Design review of a minibinder against an NTF2 family protein

Target, a nuclear transport factor 2 family protein from an Acidimicrobiaceae bacterium: MDDSTPSAHRSPDADWLAIVRLTHDYCWAIDTRKWEALRNVFHPDVDADLAAGAPVHGVEAVIDLISSVLGGLDASQHMVNTHQISIDGNTATGRCSVLAQHVRRGTEGGSKFLFAGWYDDEYRYGPHGWRITRRRIVPKWTDGNRAVISG

Starting binder, 67 residues: NEKEKKKKKMERLIKILMRILKQLGEKNPEAAKMAKEAEKIMKDSKDPPGDPDLIRLLKKVAFLFIF

Computed backbone of the complex, before any changes:
Amino acid sequence: MDDSTPSAHRSPDADWLAIVRLTHDYCWAIDTRKWEALRNVFHPDVDADLAAGAPVHGVEAVIDLISSVLGGLDASQHMVNTHQISIDGNTATGRCSVLAQHVRRGTEGGSKFLFAGWYDDEYRYGPHGWRITRRRIVPKWTDGNRAVISG
Amino acid sequence: NEKEKKKKKMERLIKILMRILKQLGEKNPEAAKMAKEAEKIMKDSKDPPGDPDLIRLLKKVAFLFIF
């Protein structure tokens, strides 16, 4: 059987952990600038509402947008936790809190911008394991200088 | 080459951002005004992916996003 996924040992607890891993892999992909690794996190047909009020469709569009906006930062650090996940066979819904710090040195007004909120996500299990099929970012508060993102 | 890759990425980004801006314009008059402005620049520009006015305007859309 396939050794690229842990699909041979499905259980509710294993699925829960695999989904949490997806949310961690998202953070690591962005924070280490490994943009292509997002293809292992998002379903190719993902719908992502990235706080702009209109969804972005498709993993390639999501990668292009994320890398364009965040690629010029000196650093970013995404922390996710407090997961709530409900699994029904090969689909799941869930949410997790996020704190995301952004750093661009030399920005007038301050070098840091902090975003706080959570992700509302839908997941599907497929041939390559679990993937995020829908993400909605829910902002709650921010701190610092938004010009850090804008450059 | 690297220059051609960057231009193709910019073309894809413009398509993404224009689609988003038009969708936002259905609910937001300021976004609708920006969408009309961007469409005019694209129509009049000799090289839309390299047009600084278009890039500047679409960066405002990109800054709406959180990741």

At the outset, the binder's first helix lay along the target's Gly53 to Val56 loop and the helical stretch from Ala61 to Ser68. Its third helix met the target near Arg146, and its tail, residues 65 to 67, reached among the target's Leu50, Val69, Leu70 and Phe115. All structures and effects on binding here were computed predictions, and none was measured.

Round 1. With glutamate in place of Arg12 and methionine in place of Lys27, the likely result was a large loss in affinity. The variant could not be placed reliably on the target. Lys27 had made no lasting contact, but Arg12 had formed a salt bridge with the target's Asp64, so charge repulsion was a plausible cause.

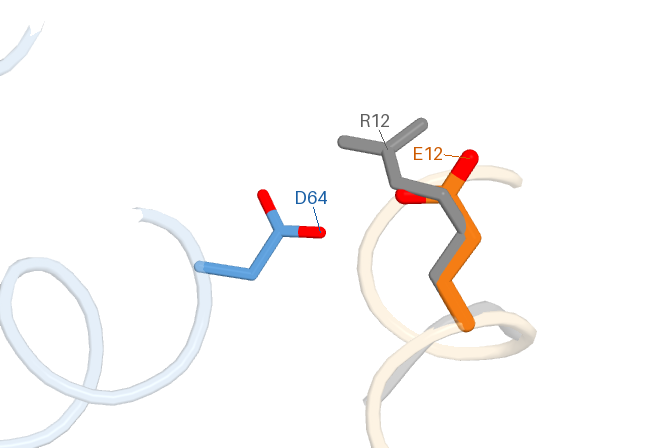
Glutamate in place of Arg12 near target Asp64, overlaid on the earlier pose, with the old side chain gray, the new orange and target residues blue. Here and below, any dashes link polar atoms that lie close in one sampled model; the discussion ignores those that don't recur across predictions.

Round 2. Valine in place of Ile20 and isoleucine in place of Phe67 were expected to raise affinity greatly, and this became the working design. Ile67 kept Phe67's packing against the target's Leu50, Ile66, Val69 and Leu70, while its backbone hydrogen bonds shifted from target Tyr26, His78 and Tyr119 to His78 and His102. Val20 only grazed target Val56, where Ile20 had packed, but the binder's Ile16 now reached that residue and Gln23 bonded to the target's Pro55 backbone. The smaller side chains may have let the binder settle better.

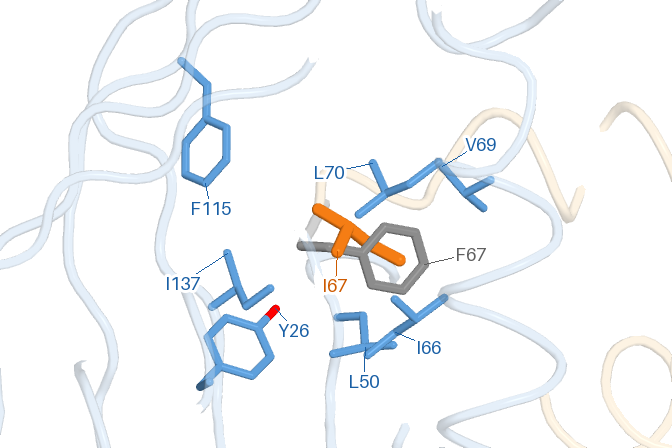
Isoleucine in place of Phe67, with target Tyr26, Leu50, Ile66, Val69 and Leu70.

Round 3. Serine in place of Phe63 and tryptophan in place of Ile67 brought a probable large impairment. Ser63 kept the backbone hydrogen bond to target Arg146. Trp67, however, packed only against target Leu70 and His102, giving up Leu50, Ile66 and Val69, which suggested that its double ring was too bulky for the pocket.

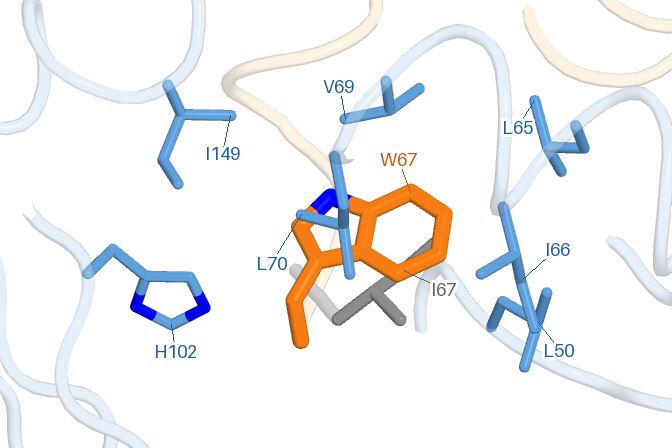
Tryptophan in place of Ile67, with target Leu50, Val69, Leu70 and His102.

Round 4. The next variant had tyrosine in place of Arg12, leucine in place of both Phe63 and Ile67, and lysine in place of Ile66; its predicted binding was far weaker than the working design's. No dependable pose emerged. The substitutions removed the salt bridge and put a positive charge where isoleucine had packed against target Phe115, Pro139 and Arg146, and either could have hurt.

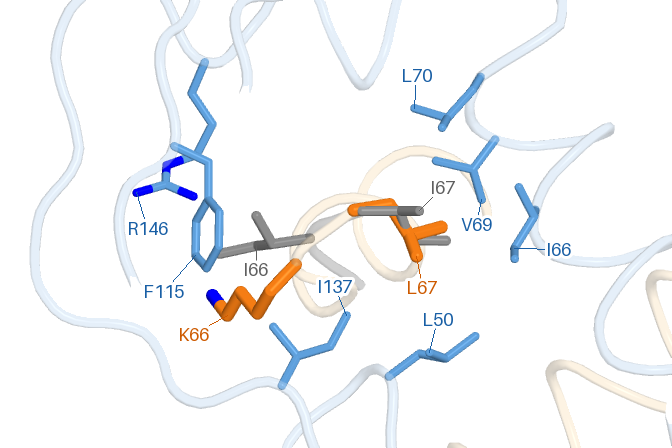
Leucine in place of Ile67 and lysine in place of Ile66, with target Leu50, Phe115 and Arg146.

Round 5. Glutamate in place of Gln23, leucine in place of Phe63, histidine in place of Phe65 and valine in place of Ile67 sharply decreased modelled affinity. The binder's position was again uncertain. Histidine may have been too polar to replace Phe65 against target Leu50, Ala52, Val56 and Leu65, though its effect was not isolated.

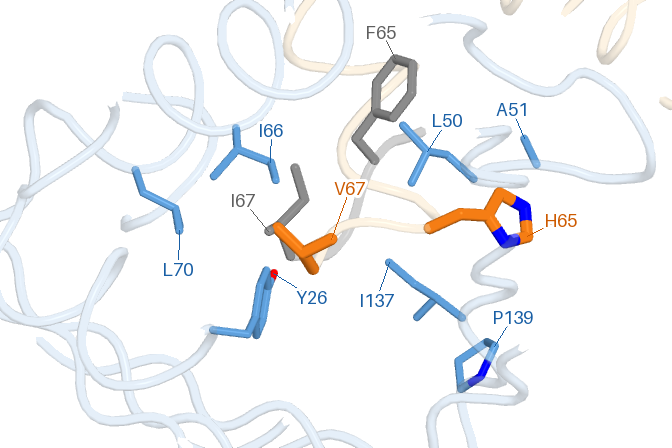
Valine in place of Ile67 and histidine in place of Phe65, with target Leu50, Ala51 and Leu70.

Round 6. Versus the working design, a variant with lysine in place of Ala62 and alanine in place of Leu64 was probably a much weaker binder. Lys62 added hydrogen bonds to target Ser68 and packing on Val69. Ala64 lost leucine's contact with target Ala52, and the first helix shed contacts with target Gly53, Pro55 and Asp64. Those losses may have outweighed the additions.

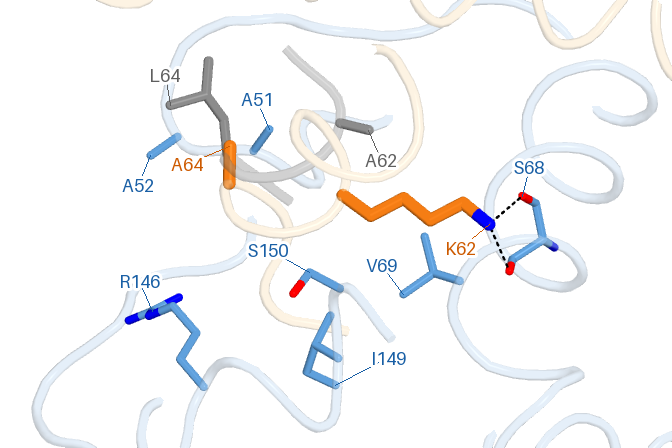
Alanine in place of Leu64 and lysine in place of Ala62, with target Ala52, Ser68 and Val69.

Round 7. For proline in place of Leu13 and methionine in place of Phe65, the reading was a probable steep loss in affinity. The model found no convincing pose. Leu13 had rested against target Asp64 and Ser68, and proline, which cannot donate a backbone hydrogen bond, may have disrupted the first helix there.

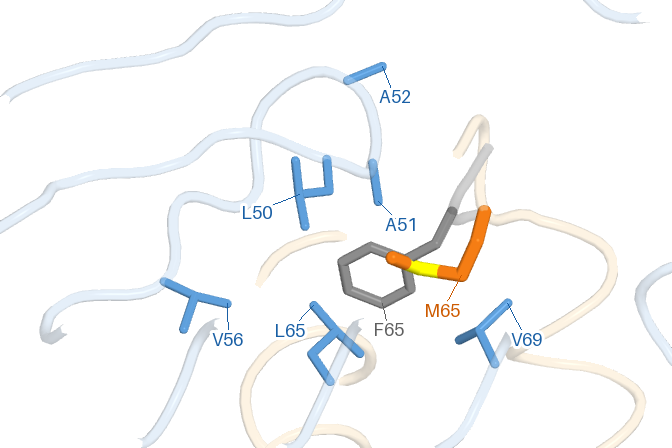
Methionine in place of Phe65, with target Leu50, Ala52, Val56 and Leu65.

Round 8. Phenylalanine in place of Gln23 and valine in place of Ile67 were expected to lower affinity greatly. Phe23 still touched target Ala54 and Pro55 but lost the hydrogen bond. Val67 kept isoleucine's packing partners, although its backbone bonded to target Tyr26 and Tyr119 instead of the histidines, and the binder's Ile66 left target Pro139 and Arg146. The shorter side chain may have reseated the tail.

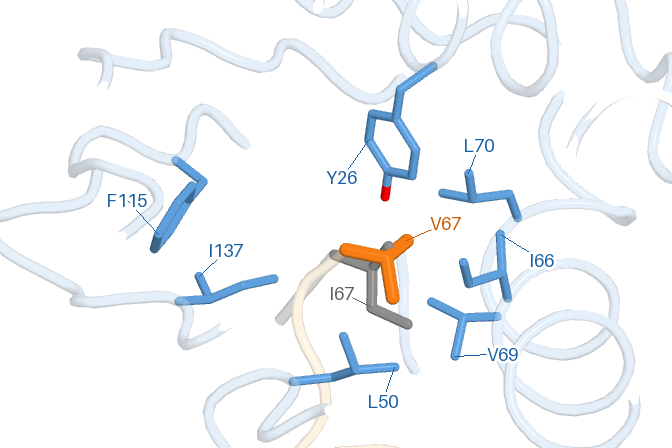
Valine in place of Ile67, with target Tyr26, Leu50, Val69 and Leu70.

Round 9. Valine in place of Leu13 and lysine in place of Ala62 gave a probable improvement, and both were carried forward. Val13 kept leucine's contacts with target Asp64 and Ser68. Lys62 reached where alanine had not, bonding to target Ser68 and laying its chain against Val69. Since round 6 had the same lysine, its partner substitution apparently decided the result, through a cost from Ala64, a benefit from Val13, or both.

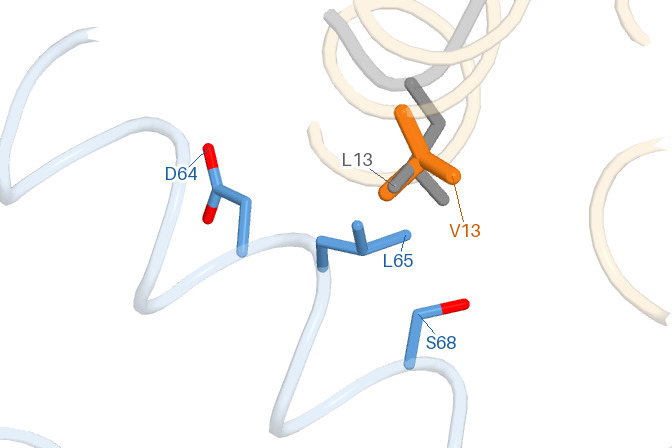
Valine in place of Leu13, with target Asp64, Leu65 and Ser68.

Round 10. This variant had glutamate in place of Phe63, tyrosine in place of both Leu64 and Ile66, and leucine in place of Phe65; its predicted binding was stronger, and it became the working design. Glu63 added a hydrogen bond to target Ser150. Tyr66 retained the backbone pairing with target Leu50, packed against Phe115, Ile137 and Pro139, and hydrogen-bonded to Arg146. Tyr64 made only glancing contact, while the binder's Leu65 sat against the target's Ala51 and Leu65. The new polar contacts plausibly helped, but no single substitution could be credited.

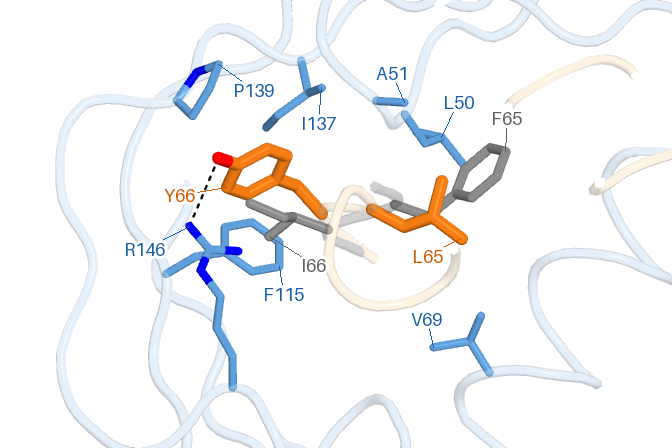
Tyrosine in place of Ile66 and leucine in place of Phe65, with target Leu50, Ala51, Phe115 and Arg146.

Round 11. Asparagine in place of Val13, valine in place of Lys59, phenylalanine in place of Lys62 and aspartate in place of Glu63 greatly decreased computed affinity. Asn13 lost contact with target Asp64, and the shorter Asp63 stopped packing on Ser150, which Val59 still touched. Phe62 spread onto target Ile149 and Ser150 but lost the bond to Ser68's backbone. The extra hydrophobic contact apparently did not compensate.

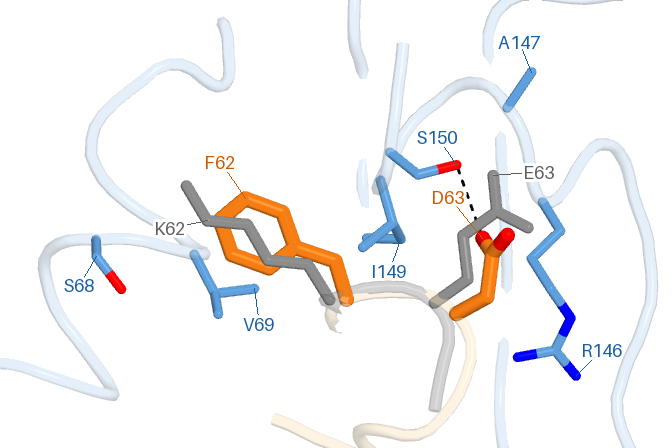
Phenylalanine in place of Lys62 and aspartate in place of Glu63, with target Ser68, Arg146 and Ser150.

Round 12. With valine in place of Ile16 and arginine in place of Lys33, the variant was probably as good a binder as the working design, which was retained. Val16 covered the same target residues, Val56, Ala61 and Leu65, and position 33 stayed clear of the interface.

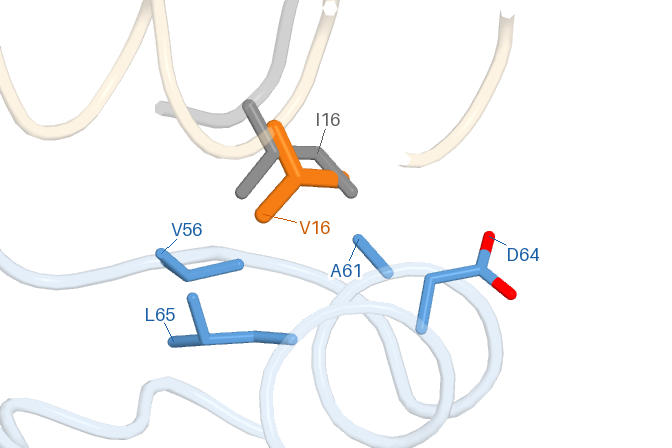
Valine in place of Ile16, with target Val56, Ala61 and Leu65.

Round 13. Phenylalanine in place of Lys9, methionine in place of Leu17, isoleucine in place of Gln23 and alanine in place of Leu24 probably meant a large loss in affinity. Hydrogen bonds from Lys9 to target Ser67 and from Gln23 to Pro55 disappeared, as did Leu24's packing on Ala54. New packing by Phe9 on target Asp64 and Ser68, and by Met17 on Leu65, seemed a poor exchange.

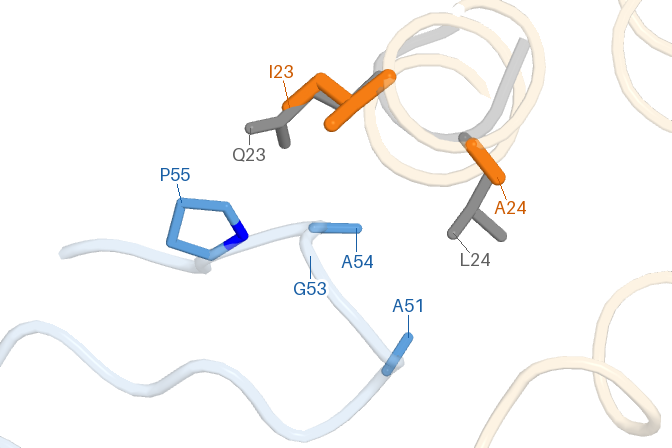
Isoleucine in place of Gln23 and alanine in place of Leu24, with target Gly53, Ala54 and Pro55.

Round 14. Alanine in place of Glu4 and lysine in place of Pro52 were expected to leave affinity intact, and were not kept. Neither binder position held a persistent contact with the target, before or after.

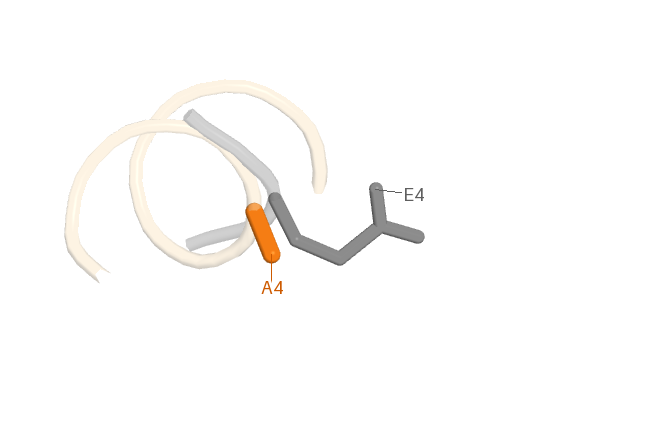
Alanine in place of Glu4, with no target residue near enough to draw.

Round 15. Tyrosine in place of Lys9, leucine in place of Arg12, histidine in place of Gln23 and arginine in place of Lys62 brought a probable severe impairment. Tyr9 preserved the bond to target Ser67, but Leu12 gave up the salt bridge and His23 the bond to Pro55. Arg62 still bonded to target Ser68, yet came close to the target's Arg104, a possible source of repulsion.

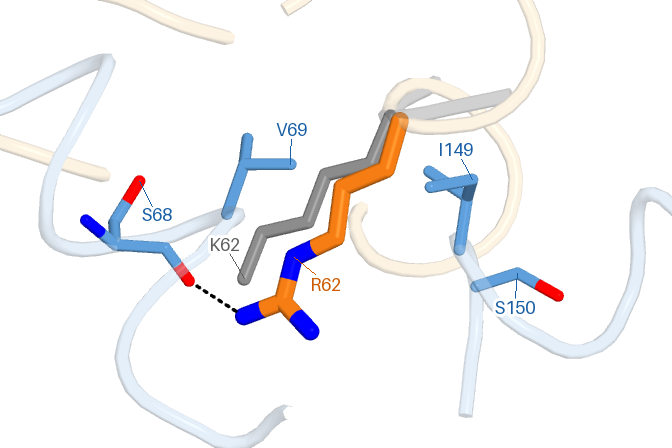
Arginine in place of Lys62, with target Ser68, Val69, Ile149 and Ser150.

Round 16. For alanine in place of Lys8 and valine in place of Ile16, predicted binding was on par with the working design, which stayed. Position 8 had no steady target partner, and Val16 again matched isoleucine's contacts, suggesting that the extra carbon mattered little.

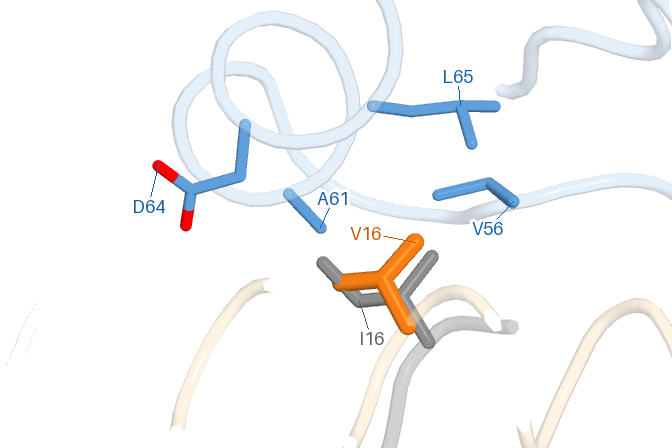
Valine in place of Ile16, with target Val56, Ala61, Asp64 and Leu65.

Round 17. Leucine in place of Ile16 and phenylalanine in place of Gln23 decreased modelled affinity. Leu16 held target Ala61 but lost Val56 and Leu65, hinting that this patch suited side chains branched next to the backbone. Phe23 also lacked the bond to target Pro55, so the cause remained ambiguous.

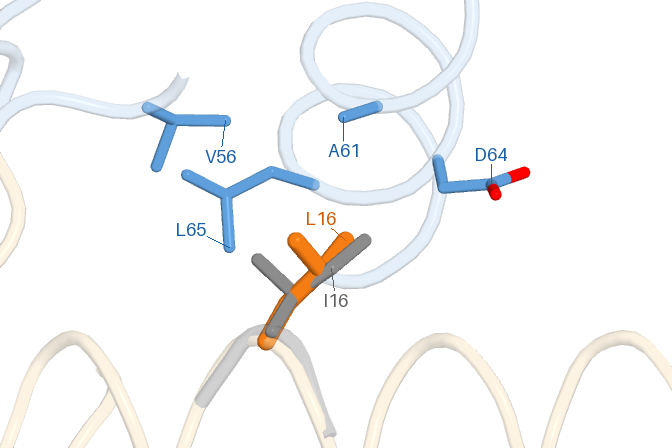
Leucine in place of Ile16, with target Val56, Ala61 and Leu65.

Round 18. With isoleucine in place of Arg12 and arginine in place of Ile67, the variant was probably a far weaker binder. Ile12 only brushed target Asp64. Arg67 abandoned the hydrophobic pocket and lay beside the target's like-charged Arg146, so two likely anchors went at once.

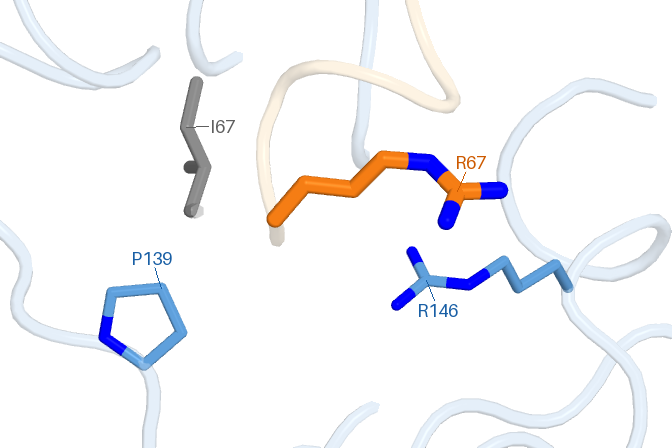
Arginine in place of Ile67 near target Pro139 and Arg146, with the old binder overlaid on the new pose.

The best design overall came from round 10 and carried the substitutions of rounds 2, 9 and 10. It had a confidently modelled interface and was predicted to bind far better than the starting binder.

Final binder: NEKEKKKKKMERVIKILMRVLKQLGEKNPEAAKMAKEAEKIMKDSKDPPGDPDLIRLLKKVKEYLYI

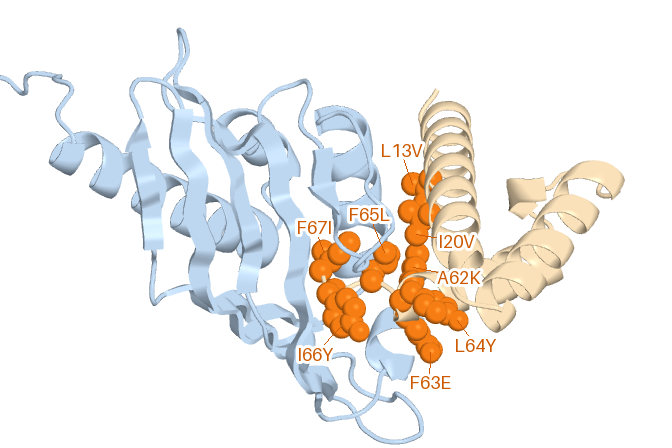
The final complex, with the target pale blue, the binder pale orange and side chains changed from the start as orange spheres.

Because substitutions came in groups, preferences at single positions remained inferences. In the binder's tail, the predictions favored isoleucine at 67 for the pocket around target Leu50, Val69 and Leu70, tyrosine at 66 between target Phe115 and Arg146, and a hydrophobic residue such as leucine at 65. On the third helix, they favored Lys62 and Glu63, hydrogen-bonding to target Ser68 and Ser150 respectively. On the first, they favored Arg12 opposite target Asp64, Gln23 bonding to the target's Pro55 backbone, valine at 13 and 20, and isoleucine or valine at 16. They weighed against proline in that helix, tryptophan or a charged side chain at 67, lysine at 66, and trading the polar contacts at 12 and 23 for hydrophobic bulk.